Mutating a nanobody against a Patescibacteria cupin

A glutamate on a short helix, flanked by a proline and a glutamine, marks the site this nanobody is modelled to occupy. The target is a Cupin 2 conserved barrel domain-containing protein from the Patescibacteria group, possibly just one domain of it. Every structure and outcome here is computed, and none comes from an assay.

Target sequence: MKPQKYSFSETRKVDLGSKVIYEYPTFSKSLSIAKMVVKGRHPKNPETFILEHVCQFVIYILSGSGKIYVGEGCFDMAVGDAVFVPKEHTFAVEGSLEYITVDNPAFFPEQSEEVHEPK

Starting nanobody: EVQLVESGGGLVQPGGSLRLSCAASGRTIEEYSFGWFRQAPGKGRELVASIRAGEGRTYYPDSVEGRFTISRDNAKRMVYLQMNSLRAEDTAVYYCAAADTEDDGRALKYWGQGTQVTVSS

Structure prediction before any mutation:
């Protein structure tokens, strides 16, 4: 395994409407990084949350402010804040936020489930 | 949108094998990623196999790696889970799930009704 730089221009843009994801190339089975932009709420429906069955991740706030729901809790987030989301905890993001995620193991969407209650 | 129907569950002895099928109706399924989940009584759903749209990259948790194999047949609109060397802890309802990776939501949205697998001596 060799050290490599990945520039932002190499990211793949995924526009989910409520969230825009900039995915860096997958370089490891153990780690991945993406940049996210949320305006409003993701998921958009206030009764909906995302459950990650395999991946745990950290969110680090680059700009803006808002709230991140983790499990049955909620955190106010500002620039420079980080939050840890364990696997099998629901999350949702609300506000005007630009942030990165670092996932362990590397993110893959087939382990994400859209659910209708926090856990 | 896609509709999913699982089949192939049943009663099997430890060490035995079963093959689960997931029939996907609607449009062609090339752009869909699929997963097999299981849920034992009193537990949450657990991902046991997944297959990515396109290149077909797979994932298996350690608990089933080497014993379970996911595959897909896009022409027949079928997804399969081959389950070998079954154990009592594999007893669960097994669900097929799908995500359309071309949609604005990548999370699994489409779920089948489930098929019961019982491993009992």
């Amino acid at each position: 395994m060799k050290p490599q730089k990945y520039s932002f221009s190499e990211t793949r843009k995924v526009d989910l409407g409520s969230k825009v994801i900039y995915e860096y190339p997958t370089f490891s089975k153990s780690l991945s990084i993406a940049k996210m932009v949320v305006k409003g709420r993701h998921p958009k429906n206030p009764e909906t949350f995302i459950l990650e069955h395999v991946c745990q991740f950290v969110i680090y706030i680059l700009s803006g402010s808002g709230k991140i729901y983790v499990g049955e809790g909620c955190f106010d987030m500002a620039v420079g804040d980080a939050v840890f989301v364990p696997k099998e905890h629901t999350f949702a993001v609300e506000g005007s936020l630009e942030y990165i995620t670092v996932d362990n193991p590397a993110f893959f969407p087939e382990q994400s489930e859209e659910v209708h209650e926090p856990k | 949108e896609v509709q999913l129907v699982e089949s192939g569950g049943g009663l099997v002895q430890p060490g035995g094998s079963l093959r689960l099928s997931c029939a996907a109706s609607g449009r062609t399924i090339e752009e869909y990623s699929f997963g097999w989940f299981r849920q034992a009584p009193g537990k949450g759903r657990e991902l046991v196999a997944s297959i990515r749209a396109g290149e077909g990259r797979t994932y298996y948790p350690d608990s089933v790696e080497g014993r379970f194999t996911i595959s897909r047949d896009n022409a027949k609109r079928m997804v399969y889970l081959q389950m070998n060397s079954l154990r009592a802890e594999d007893t669960a309802v097994y669900y097929c799930a799908a995500a359309d990776t071309e949609d604005d939501g990548r999370a699994l949205k489409y779920w089948g009704q489930g098929t019961q697998v019982t491993v009992s001596s």

Numbering is sequential along each chain rather than following an antibody scheme. The glutamate is target E110, and the nanobody meets it with S33, S50 and R52. The nanobody's CDR3 loop runs along target S112 to E114, while its framework touches target H53, F108, Q111 and E113. All mutations are in the nanobody. Each mutant is compared with the template, the best design so far, beginning with the starting sequence.

1. Y59E changes a CDR2 tyrosine that rests against target V54 and F108. The mutation is predicted to be severely damaging. The glutamate finds no stable partner, and binder L47 loses contact with target Q111. A hydrophobic patch probably suits an aromatic ring much better than a carboxylate, which prefers water. The template stays.

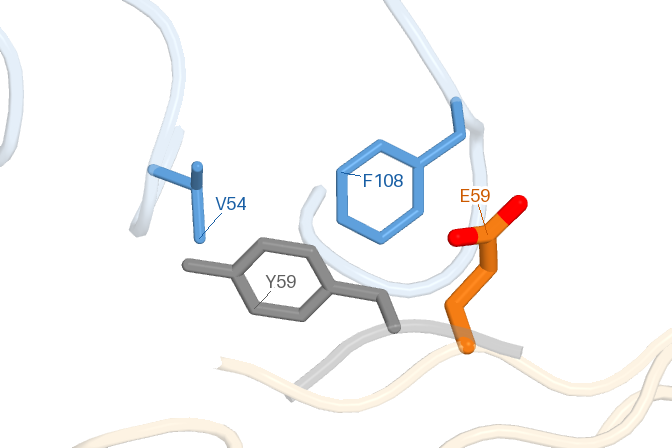
Y59E beside target V54 and F108, with the old side chain in gray, the new one in orange and target residues in blue. The close-ups each come from a single predicted structure, whose polar contacts are dashed; a bond that most other predictions lack is treated as absent in the text.

2. A53V enlarges a CDR2 alanine with no steady hold on the target. This mutant scores level with the template and is set aside. The valine only grazes target E110. Elsewhere, binder R106 gains contacts while binder R52 and L108 lose some, and these shifts may cancel out.

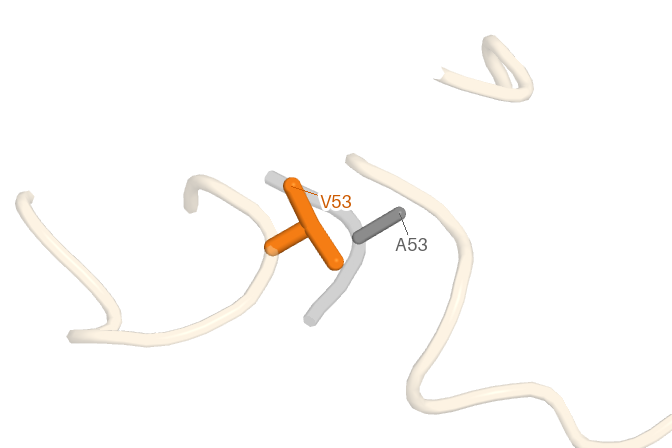
A53V, with no target residue close enough to draw.

3. S33Y replaces a CDR1 serine that lies against target E110 and hydrogen-bonds to it. The result scores below the template. Tyrosine covers target P109 and E110, but the hydrogen bond disappears and binder R52 comes away from that proline. The ring may be crowding a tight spot, and the serine is retained.

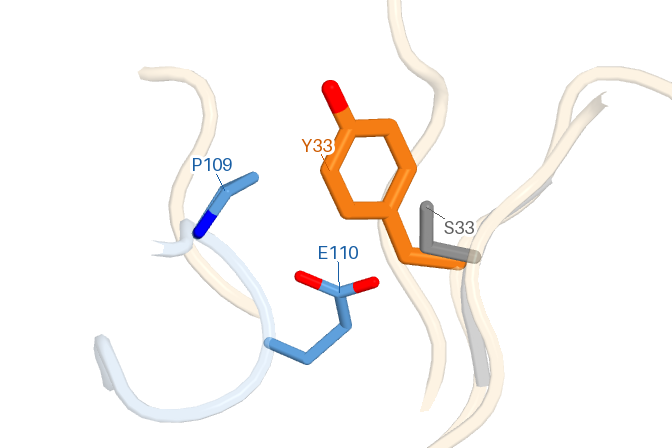
S33Y with target P109 and E110.

4. D104G removes a CDR3 aspartate that just brushes target L16. The change is predicted to be advantageous, and this mutant becomes the template. Glycine itself only skims target V14 and L16, but binder R106 now lies against target I21 and F107 and is no longer close to the like-charged target R12. A few other contacts loosen. Shedding a negative charge near hydrophobic residues and the acidic target E23 plausibly lets the loop settle better.

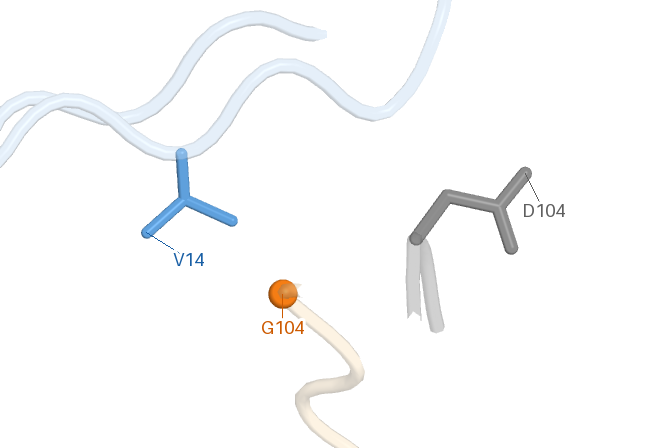
D104G near target V14, with the old binder laid onto the new pose.

5. G105A adds a methyl group to the next CDR3 residue, which lightly touches target P109. It is predicted to be tolerated, without benefit. Alanine makes the same faint contact, and binder R106 loses target V14. The loop apparently does not require glycine here, though the template keeps it.

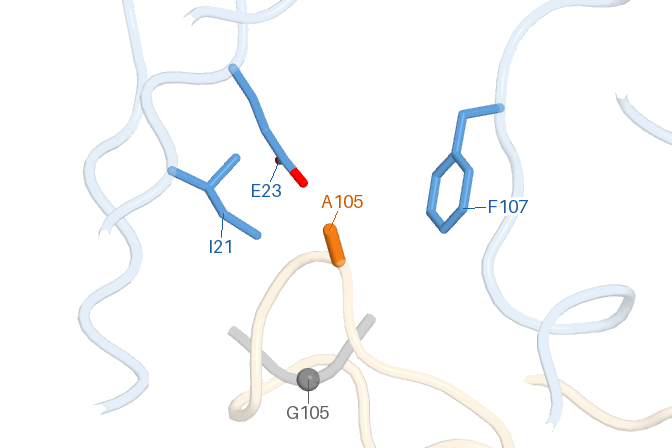
G105A with target I21, E23 and F107, with the old binder laid onto the new pose.

6. L108Q alters a CDR3 leucine that leans on target E110 and forms a backbone-to-backbone hydrogen bond with target S112. The mutant scores about the same as the template and is not adopted. Glutamine preserves both interactions and adds a hydrogen bond to the backbone of target E110. Main-chain pairing is available to either residue, which may explain why the swap matters so little.

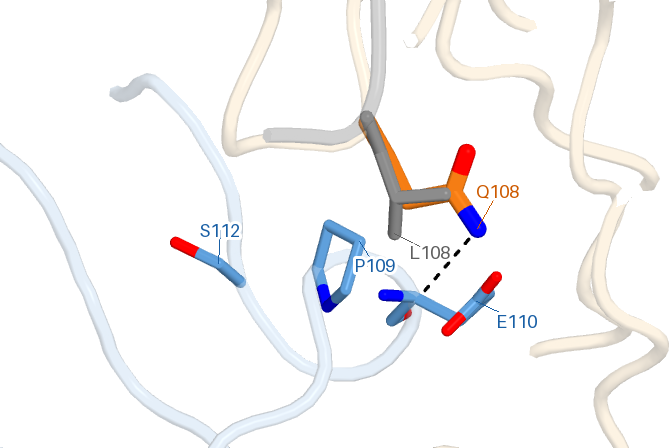
L108Q with target P109, E110 and S112.

7. S33V puts valine in place of the CDR1 serine that hydrogen-bonds to target E110. This mutant scores far below the template. Valine still touches the glutamate but cannot bond to it. Tyrosine gave up the same bond at a smaller cost, so neither that loss nor size alone accounts for the drop. A side chain that branches close to the backbone may fit especially poorly here.

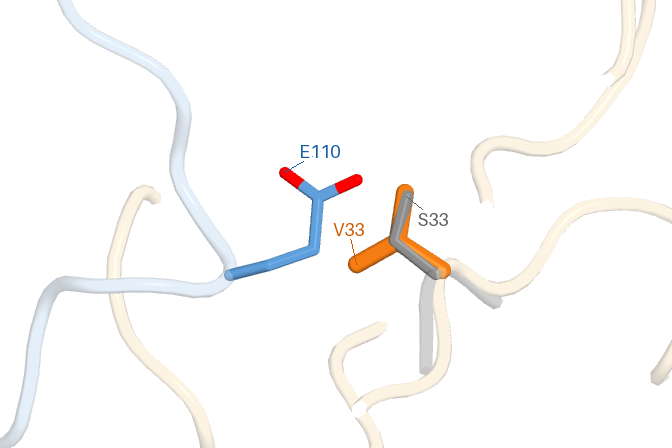
S33V against target E110.

8. F34Y+R52Y+G105M spans all three CDRs. In the template, F34 grazes target E110, R52 touches target P109 and forms a salt bridge with E110, and G105 skims P109. The combination is predicted to be neutral and is left behind. Binder Y52 keeps the proline contact without the salt bridge, while Y34 and M105 hardly engage the target. Binder A99 now reaches target P109 and E110. The salt bridge looks dispensable, although other changes could be compensating for it.

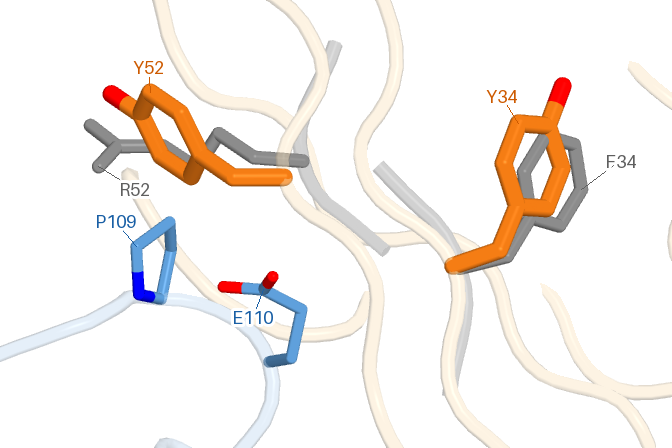
R52Y and F34Y with target P109 and E110.

9. S33G strips away the CDR1 side chain that contacts and hydrogen-bonds to target E110. It scores above the template and takes its place, carrying D104G along. Glycine scarcely touches the glutamate, but binder R52 gains contact with target F108, and binder A99 with target P109. Since tyrosine and valine both fare badly here, the likely lesson is that room for the target helix is worth more than the serine's hydrogen bond.

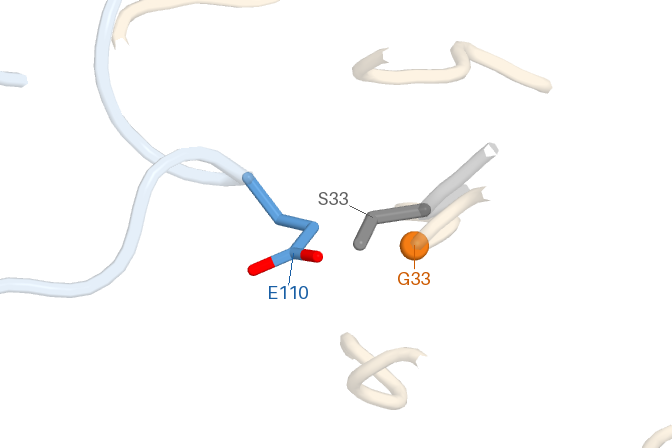
S33G next to target E110.

10. G35N+R52M+Y59M changes a CDR1 glycine that brushes target E110, the CDR2 arginine on target F108, and the CDR2 tyrosine on target V54 and F108. Together they are predicted to be heavily damaging, so the template stands. Binder N35 hydrogen-bonds to the backbone of target E110, and both methionines touch target F108. However, position 59 loses target V54, and binder L47 slips off both V54 and F108. Disruption of this hydrophobic patch would echo Y59E, but no single mutation can be blamed.

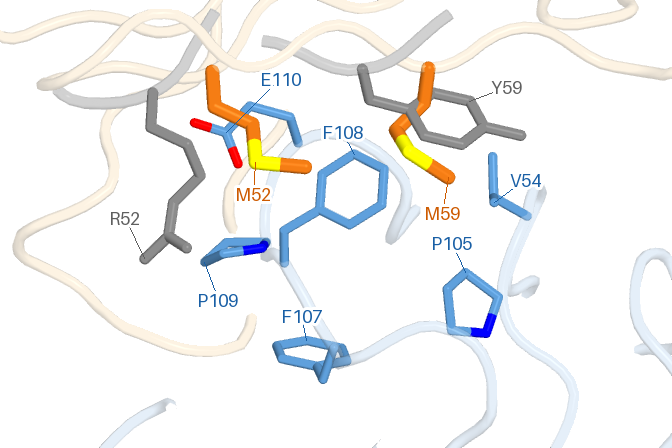
R52M and Y59M with target V54, P105, F108 and E110.

11. A99V+R106T+A107V reworks CDR3, where A99 rests on target P109, R106 makes a backbone hydrogen bond with target S112, and A107 sits against that same serine. The trio is predicted to be advantageous and joins S33G and D104G in the template. Binder V99 covers both target P109 and E110, and V107 stays on target S112. Binder T106 gives up the hydrogen bond and lies loosely among target residues including V14, L16, I21 and F107. Compact, uncharged side chains may suit this largely hydrophobic surface, but the credit cannot be divided among the three.

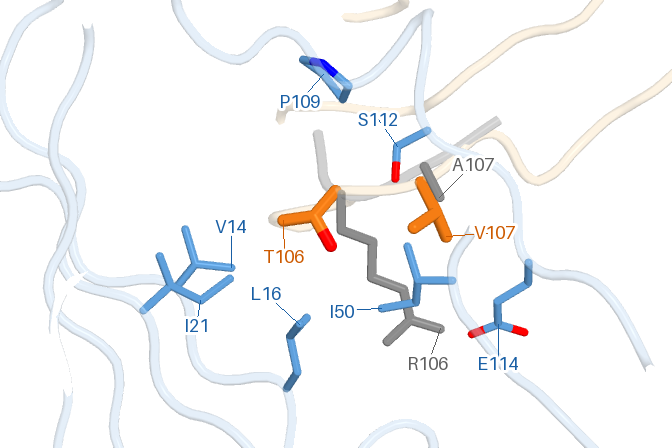
R106T and A107V with target V14, L16, I21, P109 and S112.

12. G104S+V107G+L108Y also falls within CDR3. Beforehand, G104 skims target R12, V14 and L16, V107 lies on target S112, and L108 touches target E110 and pairs with the S112 backbone. The mutant scores far below the template and is discarded. Binder S104 hydrogen-bonds to target E23, and Y108 keeps the backbone pairing while adding a bond to the target E110 backbone. Yet G107 has little contact left with target S112, and binder L47 leaves target F108. Lost packing or a more flexible loop could outweigh the new bonds, though the individual effects are unresolved.

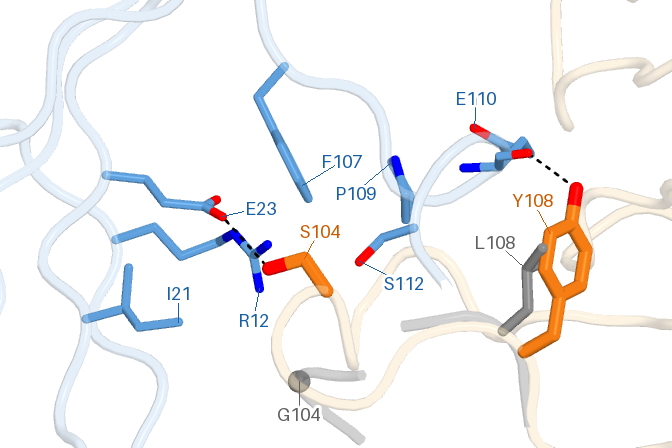
L108Y and G104S with target E23, F107, E110 and S112.

13. D103T neutralizes a CDR3 aspartate that has no consistent target contact. The mutation is predicted to be tolerated but brings no gain, and the template is unchanged. Threonine finds no partner either. Removing a charge probably does little when the side chain stays clear of the target.

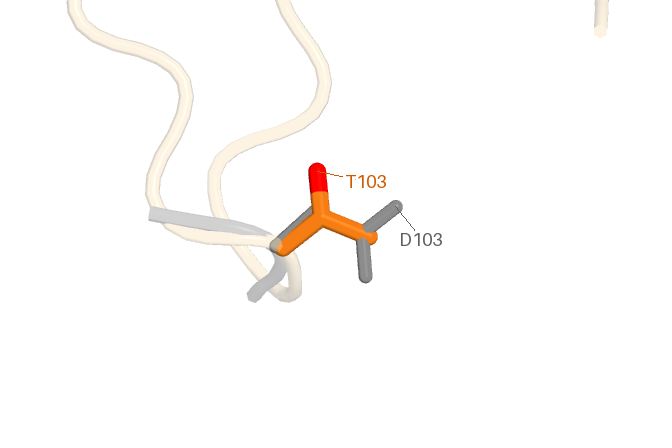
D103T, with no target residue near enough to show.

14. A53G trims the CDR2 alanine, which in this template just reaches target E110. Mutant and template score alike, so the alanine remains. Glycine keeps the same marginal contact. With valine also making no difference earlier, this position appears to be peripheral.

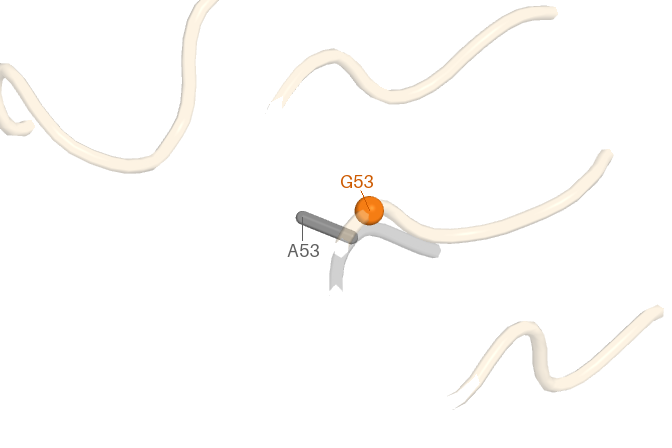
A53G, with no target residue within drawing range.

15. V107L lengthens the CDR3 side chain lying on target S112. The predicted effect is negligible, and valine stays. Leucine holds that contact and extends to target E114. Extra hydrocarbon against a charged, presumably exposed residue may offer little reward.

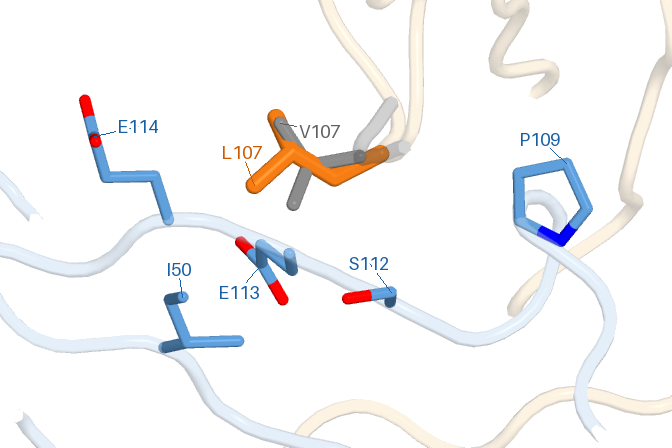
V107L with target S112, E113 and E114.

16. S50T adds a methyl group to a CDR2 serine that abuts target E110. It scores on a par with the template and is not carried forward. Threonine touches target F108 as well, while binder L47 trades F108 for target H53 and V54. The packing seems to be redistributed more than increased.

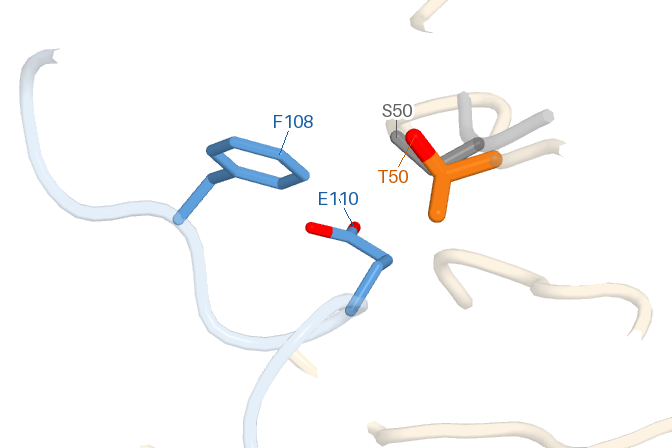
S50T with target F108 and E110.

17. T106M swaps the CDR3 threonine that lightly touches target V14, L16, I21, E23, F107, P109 and S112. The substitution is predicted to be tolerated, with no advantage, and threonine is kept. Methionine sits more firmly against target V14, I21 and F107, as expected of a flexible hydrophobic chain. The contacts do not explain why this closer fit earns nothing.

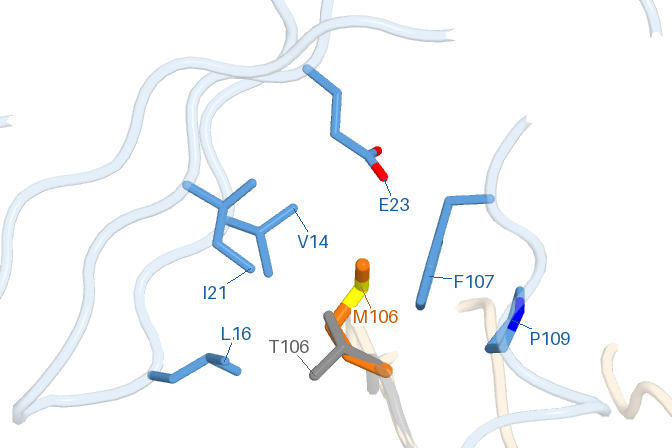
T106M with target V14, I21 and F107.

18. G104N restores a side chain to the CDR3 glycine that grazes target R12, V14 and L16. This mutant scores much like the template, which stays. Asparagine hydrogen-bonds to target R12 and rests on target V14. It resembles the original aspartate in shape but is uncharged, which suggests that D104G helped by removing charge more than by making room.

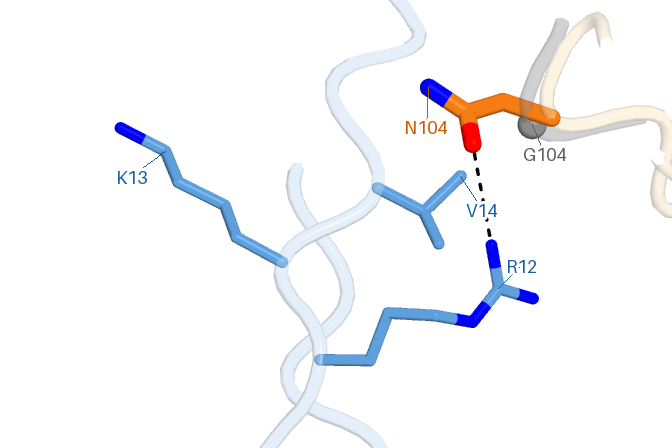
G104N with target R12, K13 and V14.

19. T101S shortens a CDR3 threonine in faint contact with target R12 and P109. The change is predicted to be neutral and is not retained. Serine brushes target R12 and E110 just as lightly, so the missing methyl group probably contributes little.

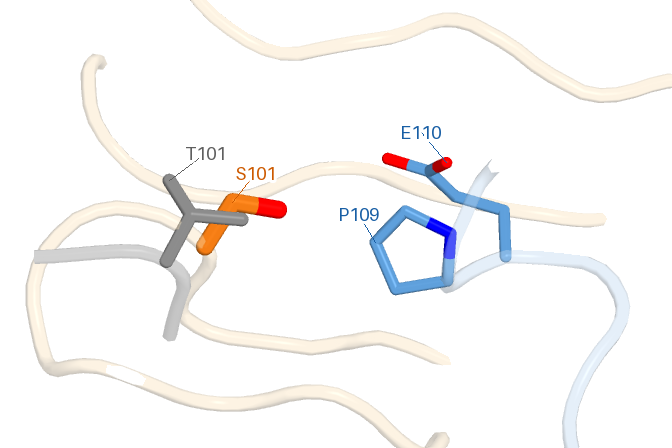
T101S with target P109 and E110.

The best design is mutant 11, which carries S33G+A99V+D104G+R106T+A107V. It scores far above the starting nanobody and its interface is predicted with confidence, although real binding remains untested.

Final nanobody: EVQLVESGGGLVQPGGSLRLSCAASGRTIEEYGFGWFRQAPGKGRELVASIRAGEGRTYYPDSVEGRFTISRDNAKRMVYLQMNSLRAEDTAVYYCAAVDTEDGGTVLKYWGQGTQVTVSS

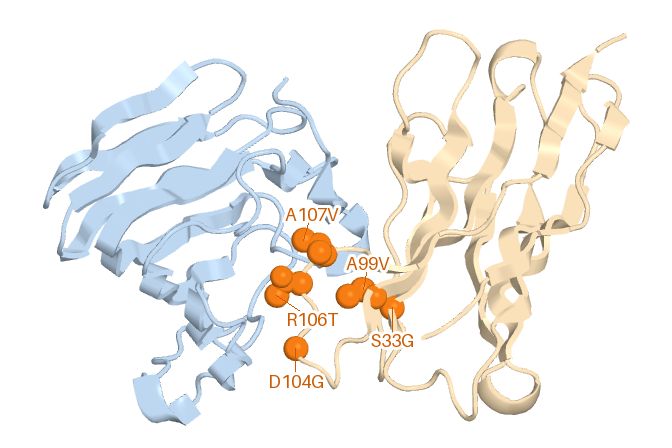
The final complex, with the target in pale blue, the binder in pale orange and the side chains that differ from the start as orange spheres.

The predictions favor a binder that fits closely around the target stretch from F108 to E113. On one side, binder Y59, L47 and R52 cover target F108, with Y59 also reaching target V54. Keeping that tyrosine is favored, as both mutants that replace it fall sharply. Binder framework residues supply contacts that no mutant tests directly: F37 meets target H53, W111 lies on target E113, and R45 forms a salt bridge with the same glutamate.

Around target P109 and E110, the predictions prefer space and modest packing, with glycine at binder position 33, serine or threonine at 50, and valine at 99. In CDR3 they favor an uncharged residue at 104, threonine or methionine at 106, valine or leucine at 107, and a residue at 108 that pairs with the target S112 backbone. The support for V99, T106 and V107 over the starting residues comes only as a set.

The predictions argue against valine or tyrosine at binder position 33 and against a negative charge at 59 or 104. They also warn against choosing a mutation for its hydrogen bonds alone, since several mutants add such bonds and score no higher, or far lower.